Lecture notes: antibody variants against a DUF5680 domain-containing protein

The target is a DUF5680 domain-containing protein; its residues carry no prefix in these notes: MSYKDLPKNVLAHFLNVANKSTYANKDAPKVESSRLKSEDYHFEKDGLIYHDTYFGVRDFIGEEIVYQDEKPSWGANYYGFILDEGIDEKEVYGFLRKALIQEYERSVPVRGPRKFVASDWEYRFSIDGDLVRFVGKEEILFNGKIVYRCFVHGGYIQ

The starting design is an antibody Fv, with H: for its heavy chain and L: for its light chain, each numbered sequentially: VH: EVQLVESGGGLVQPGGSLRLSCAASGFNIGDYYIHWVRQAPGKGLEWVASIYAKNGKTYYADSVKGRFTISADTSKNTAYLQMNSLRAEDTAVYYCARSGFLPAFARVLAYWGQGTLVTVSS VL: DIQMTQSPSSLSASVGDRVTITCRASQSIDNRLAWYQQKPGKAPKLLIYSAAILRSGVPSRFSGSRSGTDFTLTISSLQPEDFATYYCQQTNSYPLTFGEGTKVEIK

Predicted starting complex, target first:
């Protein structure tokens, strides 16, 4: 339960490495499904384990958990979706990965930077709270129009 | 700390019986698969049997089916391999191993004991 | 049953060498493959699972890769503590099956 047993700075560093070793890395291998029709990523380092399970492609729902000593210690849920029926989801998710790989400093290293712009594309991420408990919203705009949104929330697990 | 300690090995005559124990600490045996793997002197690794104590599901290598029985006692946090009708070719070091943490890694041998020697000889 | 064909059966190498060990599955097993290291008189030790995921505490000079049903364990710069026998194991289905092993020896 206590972030004294998994300090925020240790967790933040681990999450940054894990995220860049899994979804944000286009070539990261998946592991065997943990639930019917799920897609799963797994990563471990320095006695911590990261596991991400999600469902869907264009619209998706998922959960990532960090384990310490084989006990769940931190987690986040997320639900993301395409808002514009005419937009190519491959381009949206290609841009999303570019945003998620950006370097930035923030006390809650989930998702991407507060803002990232490339050509006609803009990524925005807003967050309320910290690693202990947070809610966040991720949006992508194309030509000033919101085409993608993802809600995320989570925190330490007792 | 996860630990597995095998015991019960020894010298036995062909046709005899022996029961191996795998005492677990640092985890609840009922939450994981337990596997027995053997290694004949100077040879490679051979899987023998597996159990998932939570639902009692068991699996056996063809070479031991009908002769060996794997079991678990969650109250003692211990798995067992009952070996009957032993043959010379059963001579090996017997290791117990615990599965990986998640169901996707049920057949990954993440932690191993140090092994116990079984010698089947006249 | 899935057969695992491992090669070479042995190799000689020097400290600092790049070492490659291969394992072929007789049918598709996706990424469901593990690599173990065993030193004389000791139990095997898990190095890699799911073909390429490095176990916590295993040095980064070890890596795994897959091409179809062919799997490779690579040691990028061999160290004195790496002289051992290595085994692959398919984690796809029962019966669990291992490669025959590769002994890595000092040249």
């Amino acid at each position: 339960m206590s972030y004294k047993d998994l300090p925020k700075n240790v967790l933040a560093h681990f999450l940054n490495v894990a995220n860049k070793s899994t979804y944000a890395n286009k070539d990261a291998p998946k592991v065997e499904s943990s639930r019917l029709k799920s897609e799963d990523y797994h990563f471990e380092k320095d006695g911590l384990i990261y596991h991400d399970t999600y469902f869907g492609v264009r619209d998706f729902i998922g959960e990532e958990i960090v384990y310490q000593d084989e006990k769940p210690s931190w987690g986040a849920n997320y639900y993301g979706f395409i808002l514009d029926e005419g937009i190519d989801e491959k381009e949206v998710y290609g841009f999303l990965r570019k945003a998620l790989i950006q370097e930035y400093e923030r006390s809650v290293p989930v998702r991407g930077p507060r803002k990232f712009v490339a050509s006609d594309w803009e990524y925005r991420f807003s967050i309320d709270g910290d690693l202990v408990r947070f809610v966040g919203k991720e949006e992508i705009l194309f030509n000033g129009k919101i085409v993608y949104r993802c809600f995320v929330h989570g925190g330490y697990i007792q | 700390e996860v630990q597995l300690v095998e015991s019960g090995g020894g010298l036995v005559q062909p046709g005899g019986s022996l029961r191996l124990s795998c005492a677990a600490s640092g985890f609840n045996i009922g939450d994981y698969y337990i596997h027995w793997v053997r290694q004949a002197p100077g040879k490679g690794l051979e899987w023998v049997a597996s159990i998932y104590a939570k639902n009692g599901k068991t699996y056996y290598a063809d070479s031991v089916k009908g002769r060996f029985t794997i079991s678990a006692d969650t109250s003692k946090n211990t798995a067992y391999l009952q070996m009957n009708s032993l043959r010379a070719e059963d001579t090996a070091v017997y290791y117990c191993a615990r599965s990986g943490f998640l169901p996707a890694f049920a057949r990954v041998l993440a932690y191993w004991g140090q092994g116990t020697l079984v010698t089947v000889s006249s | 049953d899935i057969q695992m064909t491992q090669s070479p059966s042995s190799l000689s190498a020097s400290v600092g060498d790049r070492v490659t060990i291969t394992c072929r599955a007789s049918q598709s097993i996706d990424n469901r493959l593990a690599w173990y290291q065993q030193k004389p008189g000791k139990a095997p030790k898990l190095l890699i699972y799911s073909a390429a995921i490095l176990r916590s505490g295993v040095p980064s000079r070890f890596s795994g890769s897959r091409s179809g049903t062919d799997f490779t364990l690579t040691i990028s710069s061999l160290q004195p503590e790496d002289f051992a026998t290595y085994y692959c194991q398919q984690t796809n289905s029962y019966p669990l099956t291992f490669g025959e092993g590769t002994k890595v020896e000092i040249k």

Both the structures and the binding outcomes discussed here are computed from models of the binder on its target; none of them has been measured.

1. The starting design is the first template, and the first variant carries two mutations, H:Phe105 to Tyr and L:Tyr49 to Ser. H:Phe105, in CDR-H3, packs against target Val31 and His42. L:Tyr49, a framework residue, hydrogen-bonds to target His42 and Glu44 and packs on both. The modelled interaction gets much weaker, so the template stays. No reliable pose emerges, and so no new contacts can be read. Serine gives up an aromatic ring and tyrosine adds a polar group beside Val31; either could hurt, and the pair cannot be separated.

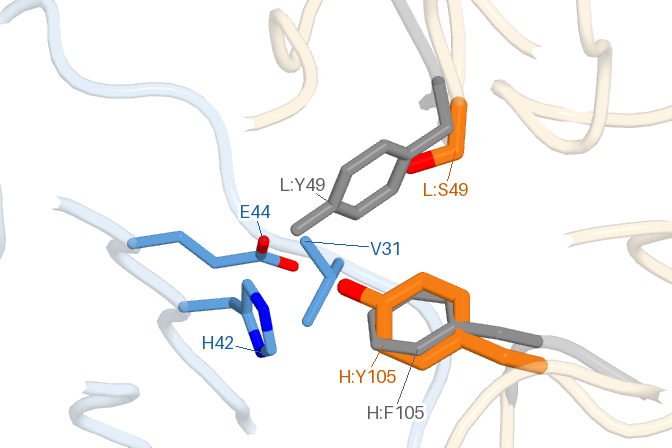
Close-up of H:Phe105 to Tyr and L:Tyr49 to Ser, with the old side chains gray, the new ones orange and target Val31, His42 and Glu44 blue. Only one of the repeated predictions is pictured each time, with dashes for its possible hydrogen bonds; some don't hold up in repeat predictions, and the text doesn't count them.

2. The same two positions change again, now H:Phe105 to Lys and L:Tyr49 to Arg. In the template both are aromatic residues resting on target His42, with H:Phe105 also reaching Val31 and L:Tyr49 also reaching Glu44. By the model, this variant is far less likely to bind, and the template is kept. The predicted pose is too uncertain to show what the new side chains touch. Two positive charges replace two aromatic rings, which probably sacrifices packing, though the share of each mutation is unknown.

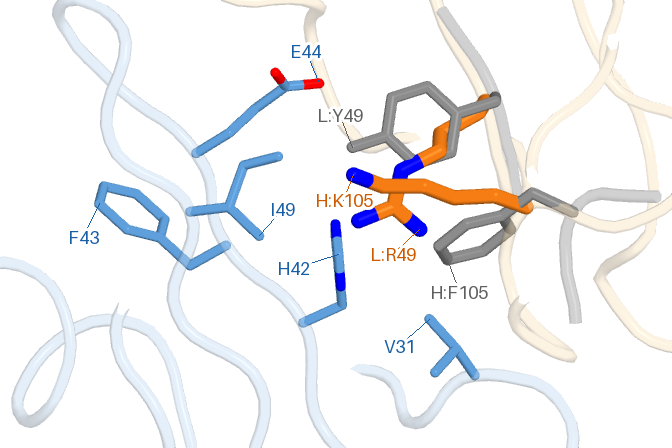
Close-up of L:Tyr49 to Arg and H:Phe105 to Lys, laid onto the earlier design's pose, with target Val31, His42, Phe43, Glu44 and Ile49.

3. This variant has H:Ala53 to Pro, in CDR-H2. The alanine makes no steady contact with the target. Predicted affinity is essentially unchanged, and the template remains in place. The proline makes no steady contact either, although L:Ile53, on the other chain, now packs on target Val31. A residue that stands clear of the target probably has little direct influence on binding.

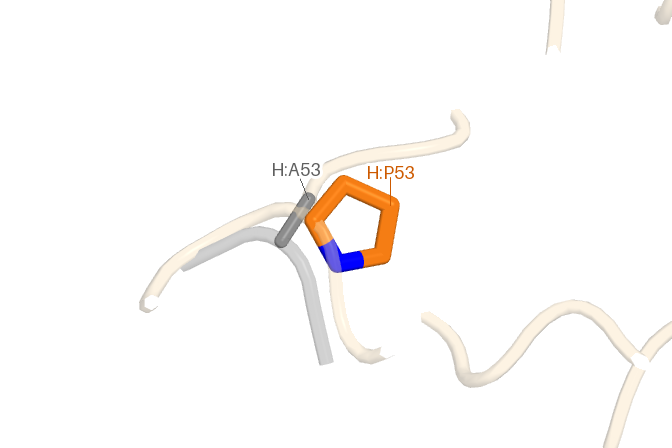
Close-up of H:Ala53 to Pro, with no target residue close enough to be drawn.

4. Next comes H:Gly30 to Arg, in CDR-H1, another position without a steady target contact. The model sees no real difference in binding, and the template is retained. The new arginine finds no steady partner on the target. Elsewhere, H:Ala104 no longer packs on target Glu32, nor H:Phe105 on Val31. The contacts do not explain why those losses cost so little; the arginine itself is probably just too far away to matter.

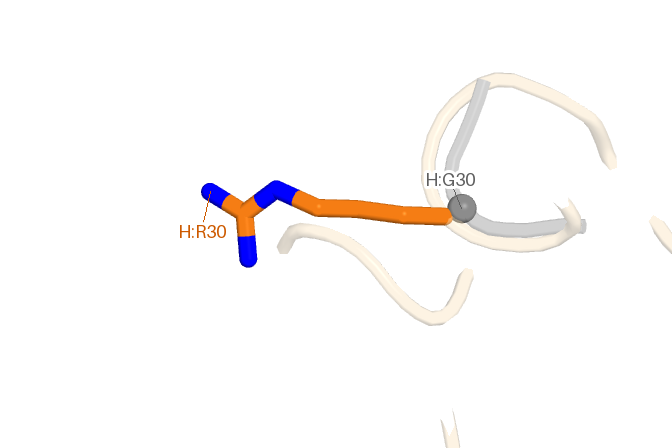
Close-up of H:Gly30 to Arg, with no target residue close enough to be drawn.

5. The mutation here is H:Arg98 to Pro, in CDR-H3. The arginine forms a salt bridge with target Glu70. Predicted affinity decreases sharply, and the template is not replaced. The model offers no dependable placement for the proline variant. The likely reason is charge: proline has no positive group with which to answer the glutamate.

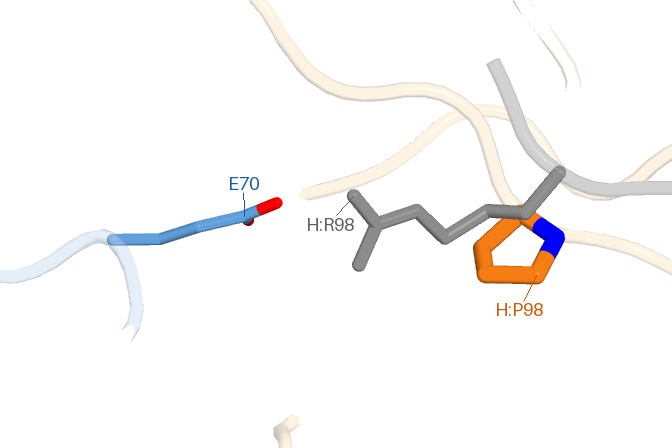
Close-up of H:Arg98 to Pro, with target Glu70.

6. H:Phe105 changes once more, this time alone and to Trp. In the template it packs on target Val31 and His42. The interaction is modelled as far weaker, so the template carries on. Again the pose cannot be trusted in detail. Tryptophan is still aromatic, so aromaticity alone does not seem to be enough; its larger ring system may simply not fit where phenylalanine does.

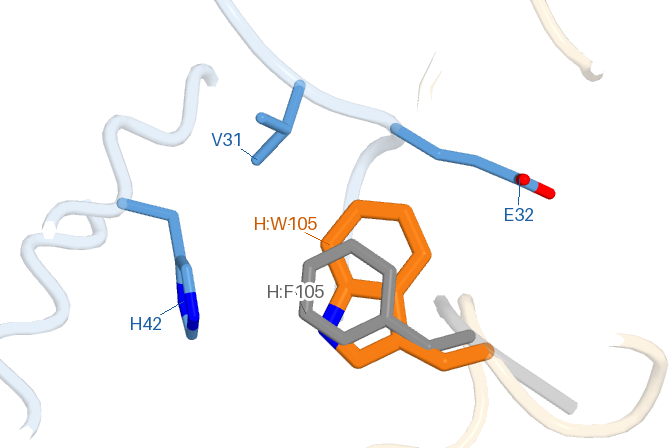
Close-up of H:Phe105 to Trp, with target Val31, Glu32 and His42.

7. This variant combines H:Tyr111 to Asp, in CDR-H3, with L:Leu54 to Gln, in CDR-L2. The tyrosine only grazes target Glu70, and the leucine only grazes Glu44. The model rates the variant far less likely to bind, and the template holds. It gives no clear view of the new contacts. An aspartate near Glu70 would set two negative charges close together, a plausible cause, but the glutamine may contribute too.

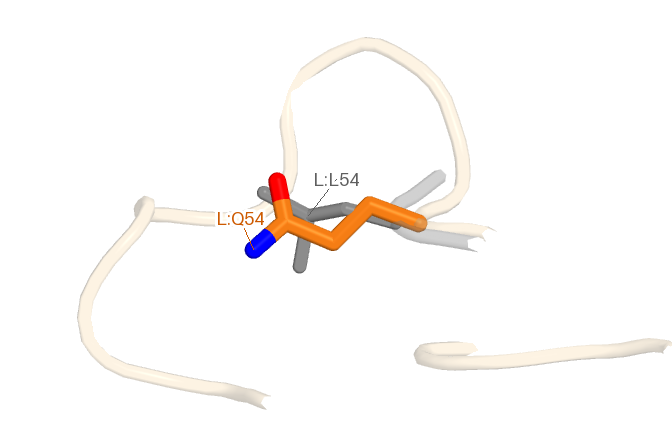
Close-up of L:Leu54 to Gln, with no target residue close enough to be drawn.

8. L:Ser56 to Tyr is the single mutation here, in CDR-L2. The serine packs on target Glu44, and its side chain hydrogen-bonds to the backbone of Asp46 and Gly47. With tyrosine, predicted affinity falls steeply, and the template stands. The new side chain's position is not resolved with any confidence. Size is the probable problem: a bulky ring is unlikely to fit where a small hydroxyl group sits close to the target.

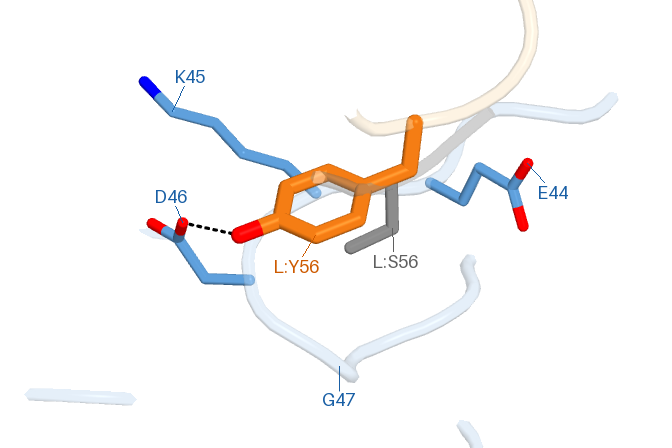
Close-up of L:Ser56 to Tyr, with target Glu44, Lys45, Asp46 and Gly47.

9. L:Tyr49 to Met tests the framework position by itself. The tyrosine hydrogen-bonds to target His42 and Glu44 and packs on both. Predicted affinity stays about level, and the template is not updated. The methionine still packs on Glu44 but loses the hydrogen bonds and the contact with His42. Some packing by a large side chain may be enough here, with the polar group of tyrosine less critical than its contacts suggest.

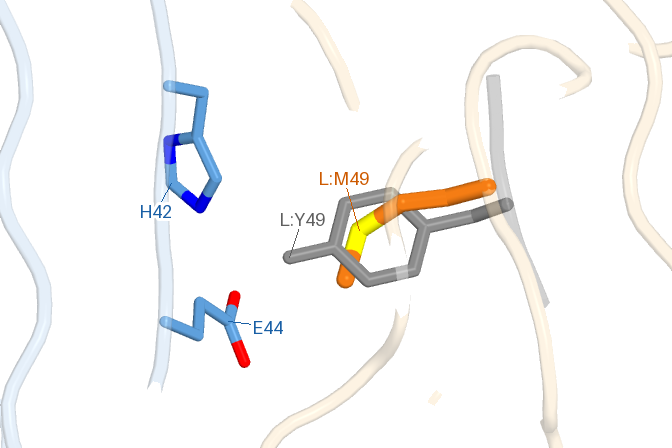
Close-up of L:Tyr49 to Met, with target His42 and Glu44.

10. In CDR-H3, H:Leu102 becomes Phe. The leucine packs on target His51. The model puts this variant on a par with the template, which therefore remains. The phenylalanine packs on His42 and Tyr67 as well as His51, yet the wider contact brings no predicted gain. Both side chains are hydrophobic, which may be why the exchange is tolerated.

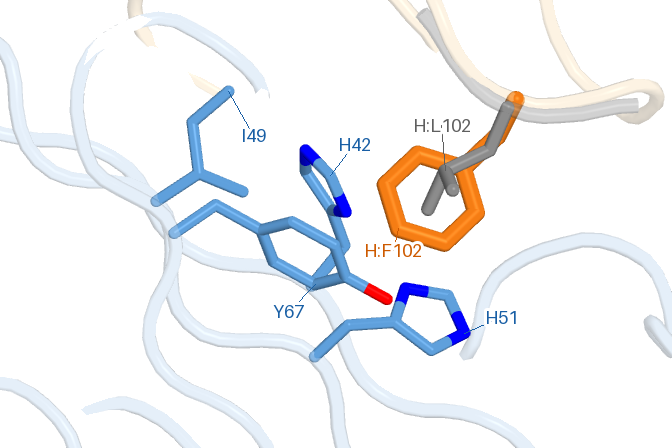
Close-up of H:Leu102 to Phe, with target His42, Ile49, His51 and Tyr67.

11. L:Arg55 to Gln is a lone mutation in CDR-L2. In the template the arginine makes only slight contact with target Glu44. The modelled interaction weakens greatly, and the template is left as it is. No firm pose is available for the glutamine. Losing a positive charge near a glutamate is the likely cause, even though the modelled contact looked minor.

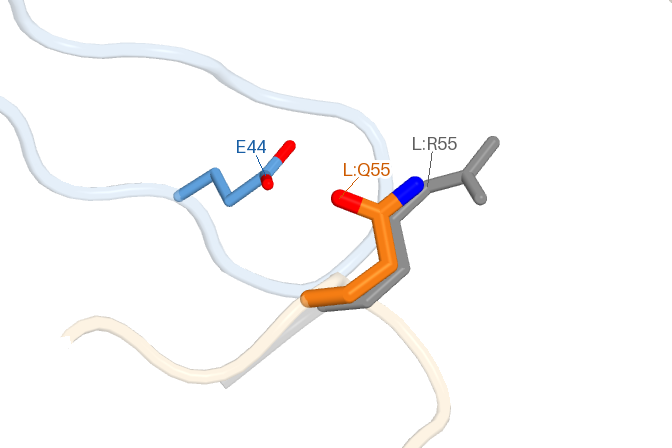
Close-up of L:Arg55 to Gln, with target Glu44.

12. Two mutations arrive together: H:Leu102 to Asp and L:Leu54 to Met. H:Leu102 packs on target His51, while L:Leu54 merely brushes Glu44. By the model, binding becomes far less likely, and the template persists. The new contacts remain undefined. Putting a charged side chain in place of a hydrophobic one probably costs packing at H:102, but the variant does not isolate that effect from the methionine.

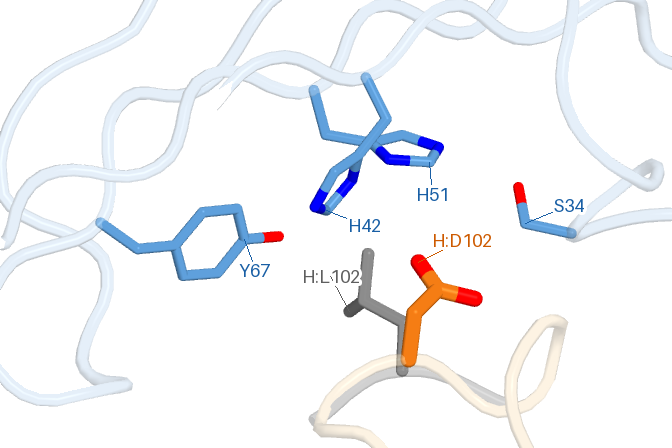
Close-up of H:Leu102 to Asp, with target Ser34, His42, His51 and Tyr67.

13. Here H:Arg98 goes to Ile and H:Ala104 to His, both in CDR-H3. The arginine holds its salt bridge with target Glu70, and the alanine packs on Glu32. Predicted affinity drops by a large margin, so the template continues. The model cannot place the variant convincingly. Isoleucine, like the earlier proline, cannot pair with Glu70, which fits the result; the histidine's part stays open.

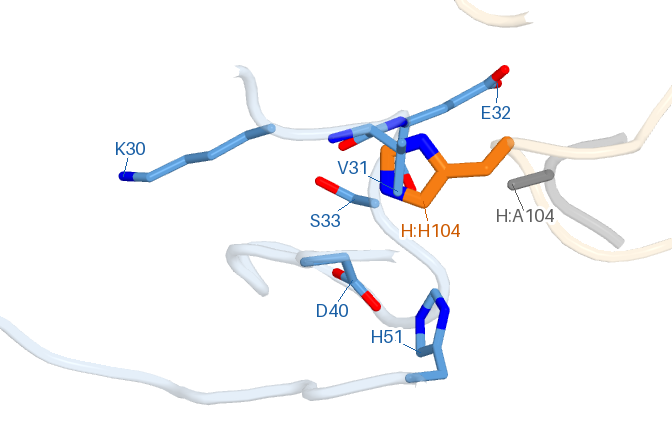
Close-up of H:Ala104 to His, laid onto the earlier design's pose, with target Lys30, Val31, Glu32, Ser33, Asp40 and His51.

14. H:Gly100 to His adds a side chain in CDR-H3 where the template has none and makes no steady target contact. Predicted affinity increases, and this variant becomes the new template. The histidine touches target His42 and Ile49 only lightly. Around it, H:Leu102 now packs on Tyr67, and L:Ser56 hydrogen-bonds to Glu44 but no longer to the backbone of Asp46; L:Tyr49 stops packing on Glu44. The added bulk may help settle the loop, though such slight direct contacts leave the cause uncertain.

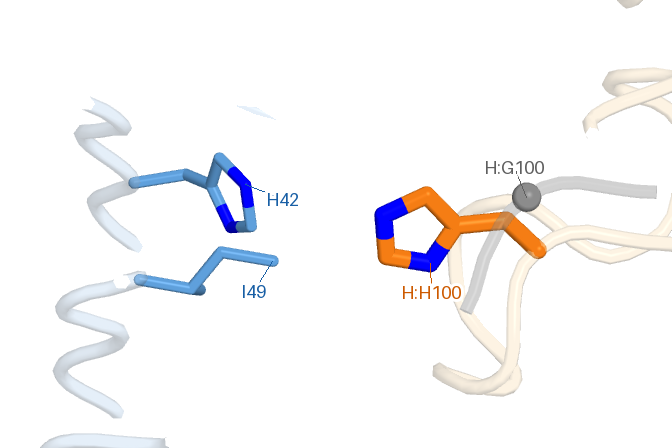
Close-up of H:Gly100 to His, with target His42 and Ile49.

15. On the new template, H:Ala104 changes to Asn. The alanine packs on target Glu32. The modelled interaction gets stronger, and the asparagine variant takes over as the template. Its side chain hydrogen-bonds to the backbone of Glu32 and packs on Glu32, Ser33 and Ser34. H:Phe105 also packs on Glu32, and L:Ser50 hydrogen-bonds to it, while H:Arg107 and L:Arg32 lose their salt bridges with that residue. A polar side chain able to hydrogen-bond probably suits this stretch, apparently outweighing the lost charge pairs.

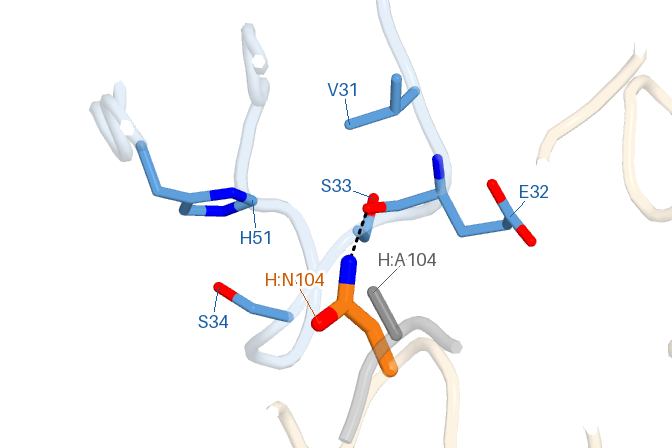
Close-up of H:Ala104 to Asn, with target Val31, Glu32, Ser33, Ser34 and His51.

16. This variant pairs H:Tyr32 to Phe, in CDR-H1, with L:Leu54 to Tyr, in CDR-L2. The tyrosine at H:32 hydrogen-bonds to target Glu70, and L:Leu54 lies at the edge of Glu44. The model now considers binding more likely, and the double variant becomes the template. H:Phe32 keeps just a light touch on Glu70, as L:Tyr54 does on Glu44. The hydrogen bond lost at H:32 is evidently dispensable in the model, but the contacts do not explain the gain, nor which mutation brings it.

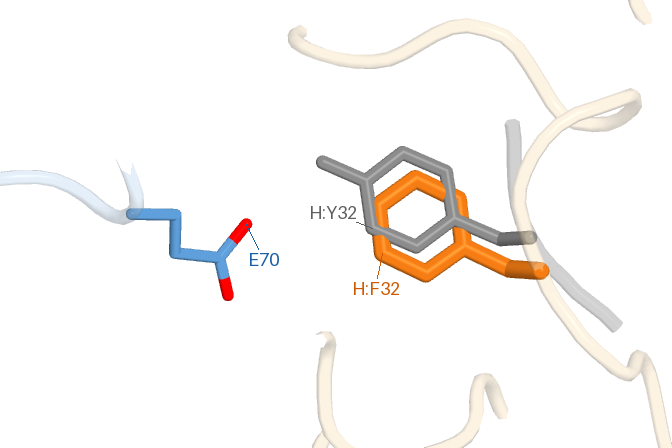
Close-up of H:Tyr32 to Phe, with target Glu70.

17. The mutations are L:Tyr54 to Leu and L:Arg55 to Gln. In the current template L:Tyr54 lightly touches target Glu44, and L:Arg55 forms a salt bridge with it. Predicted affinity decreases, and the template survives. Both new residues make only marginal contact with Glu44. Also gone are the hydrogen bond from L:Asn31 to the backbone of Lys30 and the packing of L:Tyr49 on His42 and of L:Ile53 on Val31. Loss of the positive charge at L:55 is a likely factor, though the leucine may share the blame.

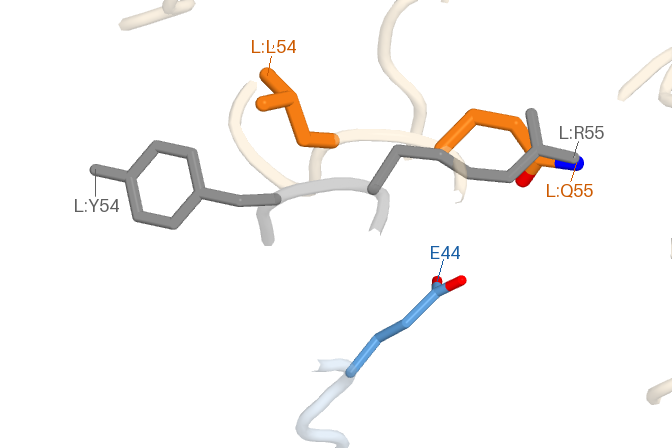
Close-up of L:Arg55 to Gln and L:Tyr54 to Leu, with target Glu44.

The overall best is the template from paragraph 16, with H:Tyr32 to Phe, H:Gly100 to His, H:Ala104 to Asn and L:Leu54 to Tyr. Its predicted affinity is far higher than the starting design's, though its modelled interface deserves only moderate confidence: VH: EVQLVESGGGLVQPGGSLRLSCAASGFNIGDFYIHWVRQAPGKGLEWVASIYAKNGKTYYADSVKGRFTISADTSKNTAYLQMNSLRAEDTAVYYCARSHFLPNFARVLAYWGQGTLVTVSS VL: DIQMTQSPSSLSASVGDRVTITCRASQSIDNRLAWYQQKPGKAPKLLIYSAAIYRSGVPSRFSGSRSGTDFTLTISSLQPEDFATYYCQQTNSYPLTFGEGTKVEIK

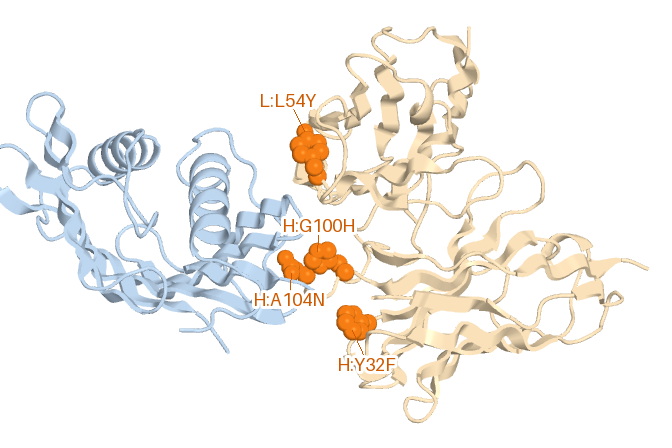
The whole final complex, with the target pale blue, the binder pale orange and the side chains that differ from the start shown as orange spheres.

What does this target want from a binder? The predictions favor positive charge opposite its glutamates: arginine at H:98 for Glu70 and at L:55 for Glu44, each supported by a single mutation that sharply lowers predicted affinity. They favor phenylalanine at H:105, against Val31 and His42; tryptophan alone fails there in the model, while tyrosine and lysine were tried only alongside changes at L:49. At H:102 a hydrophobic side chain, leucine or phenylalanine, serves about equally well, and aspartate is best avoided, with the caveat that it came with a second mutation.

Asparagine at H:104 is favored for its hydrogen bond to the backbone of Glu32, and histidine at H:100 helps for less obvious reasons. L:56 calls for something small and polar, such as serine, rather than a bulky ring. L:49 accepts tyrosine or methionine; serine and arginine there remain unresolved. Phenylalanine at H:32 and tyrosine at L:54 are favored only as a pair. Changes at H:30 and H:53, away from the target, offer little in the model.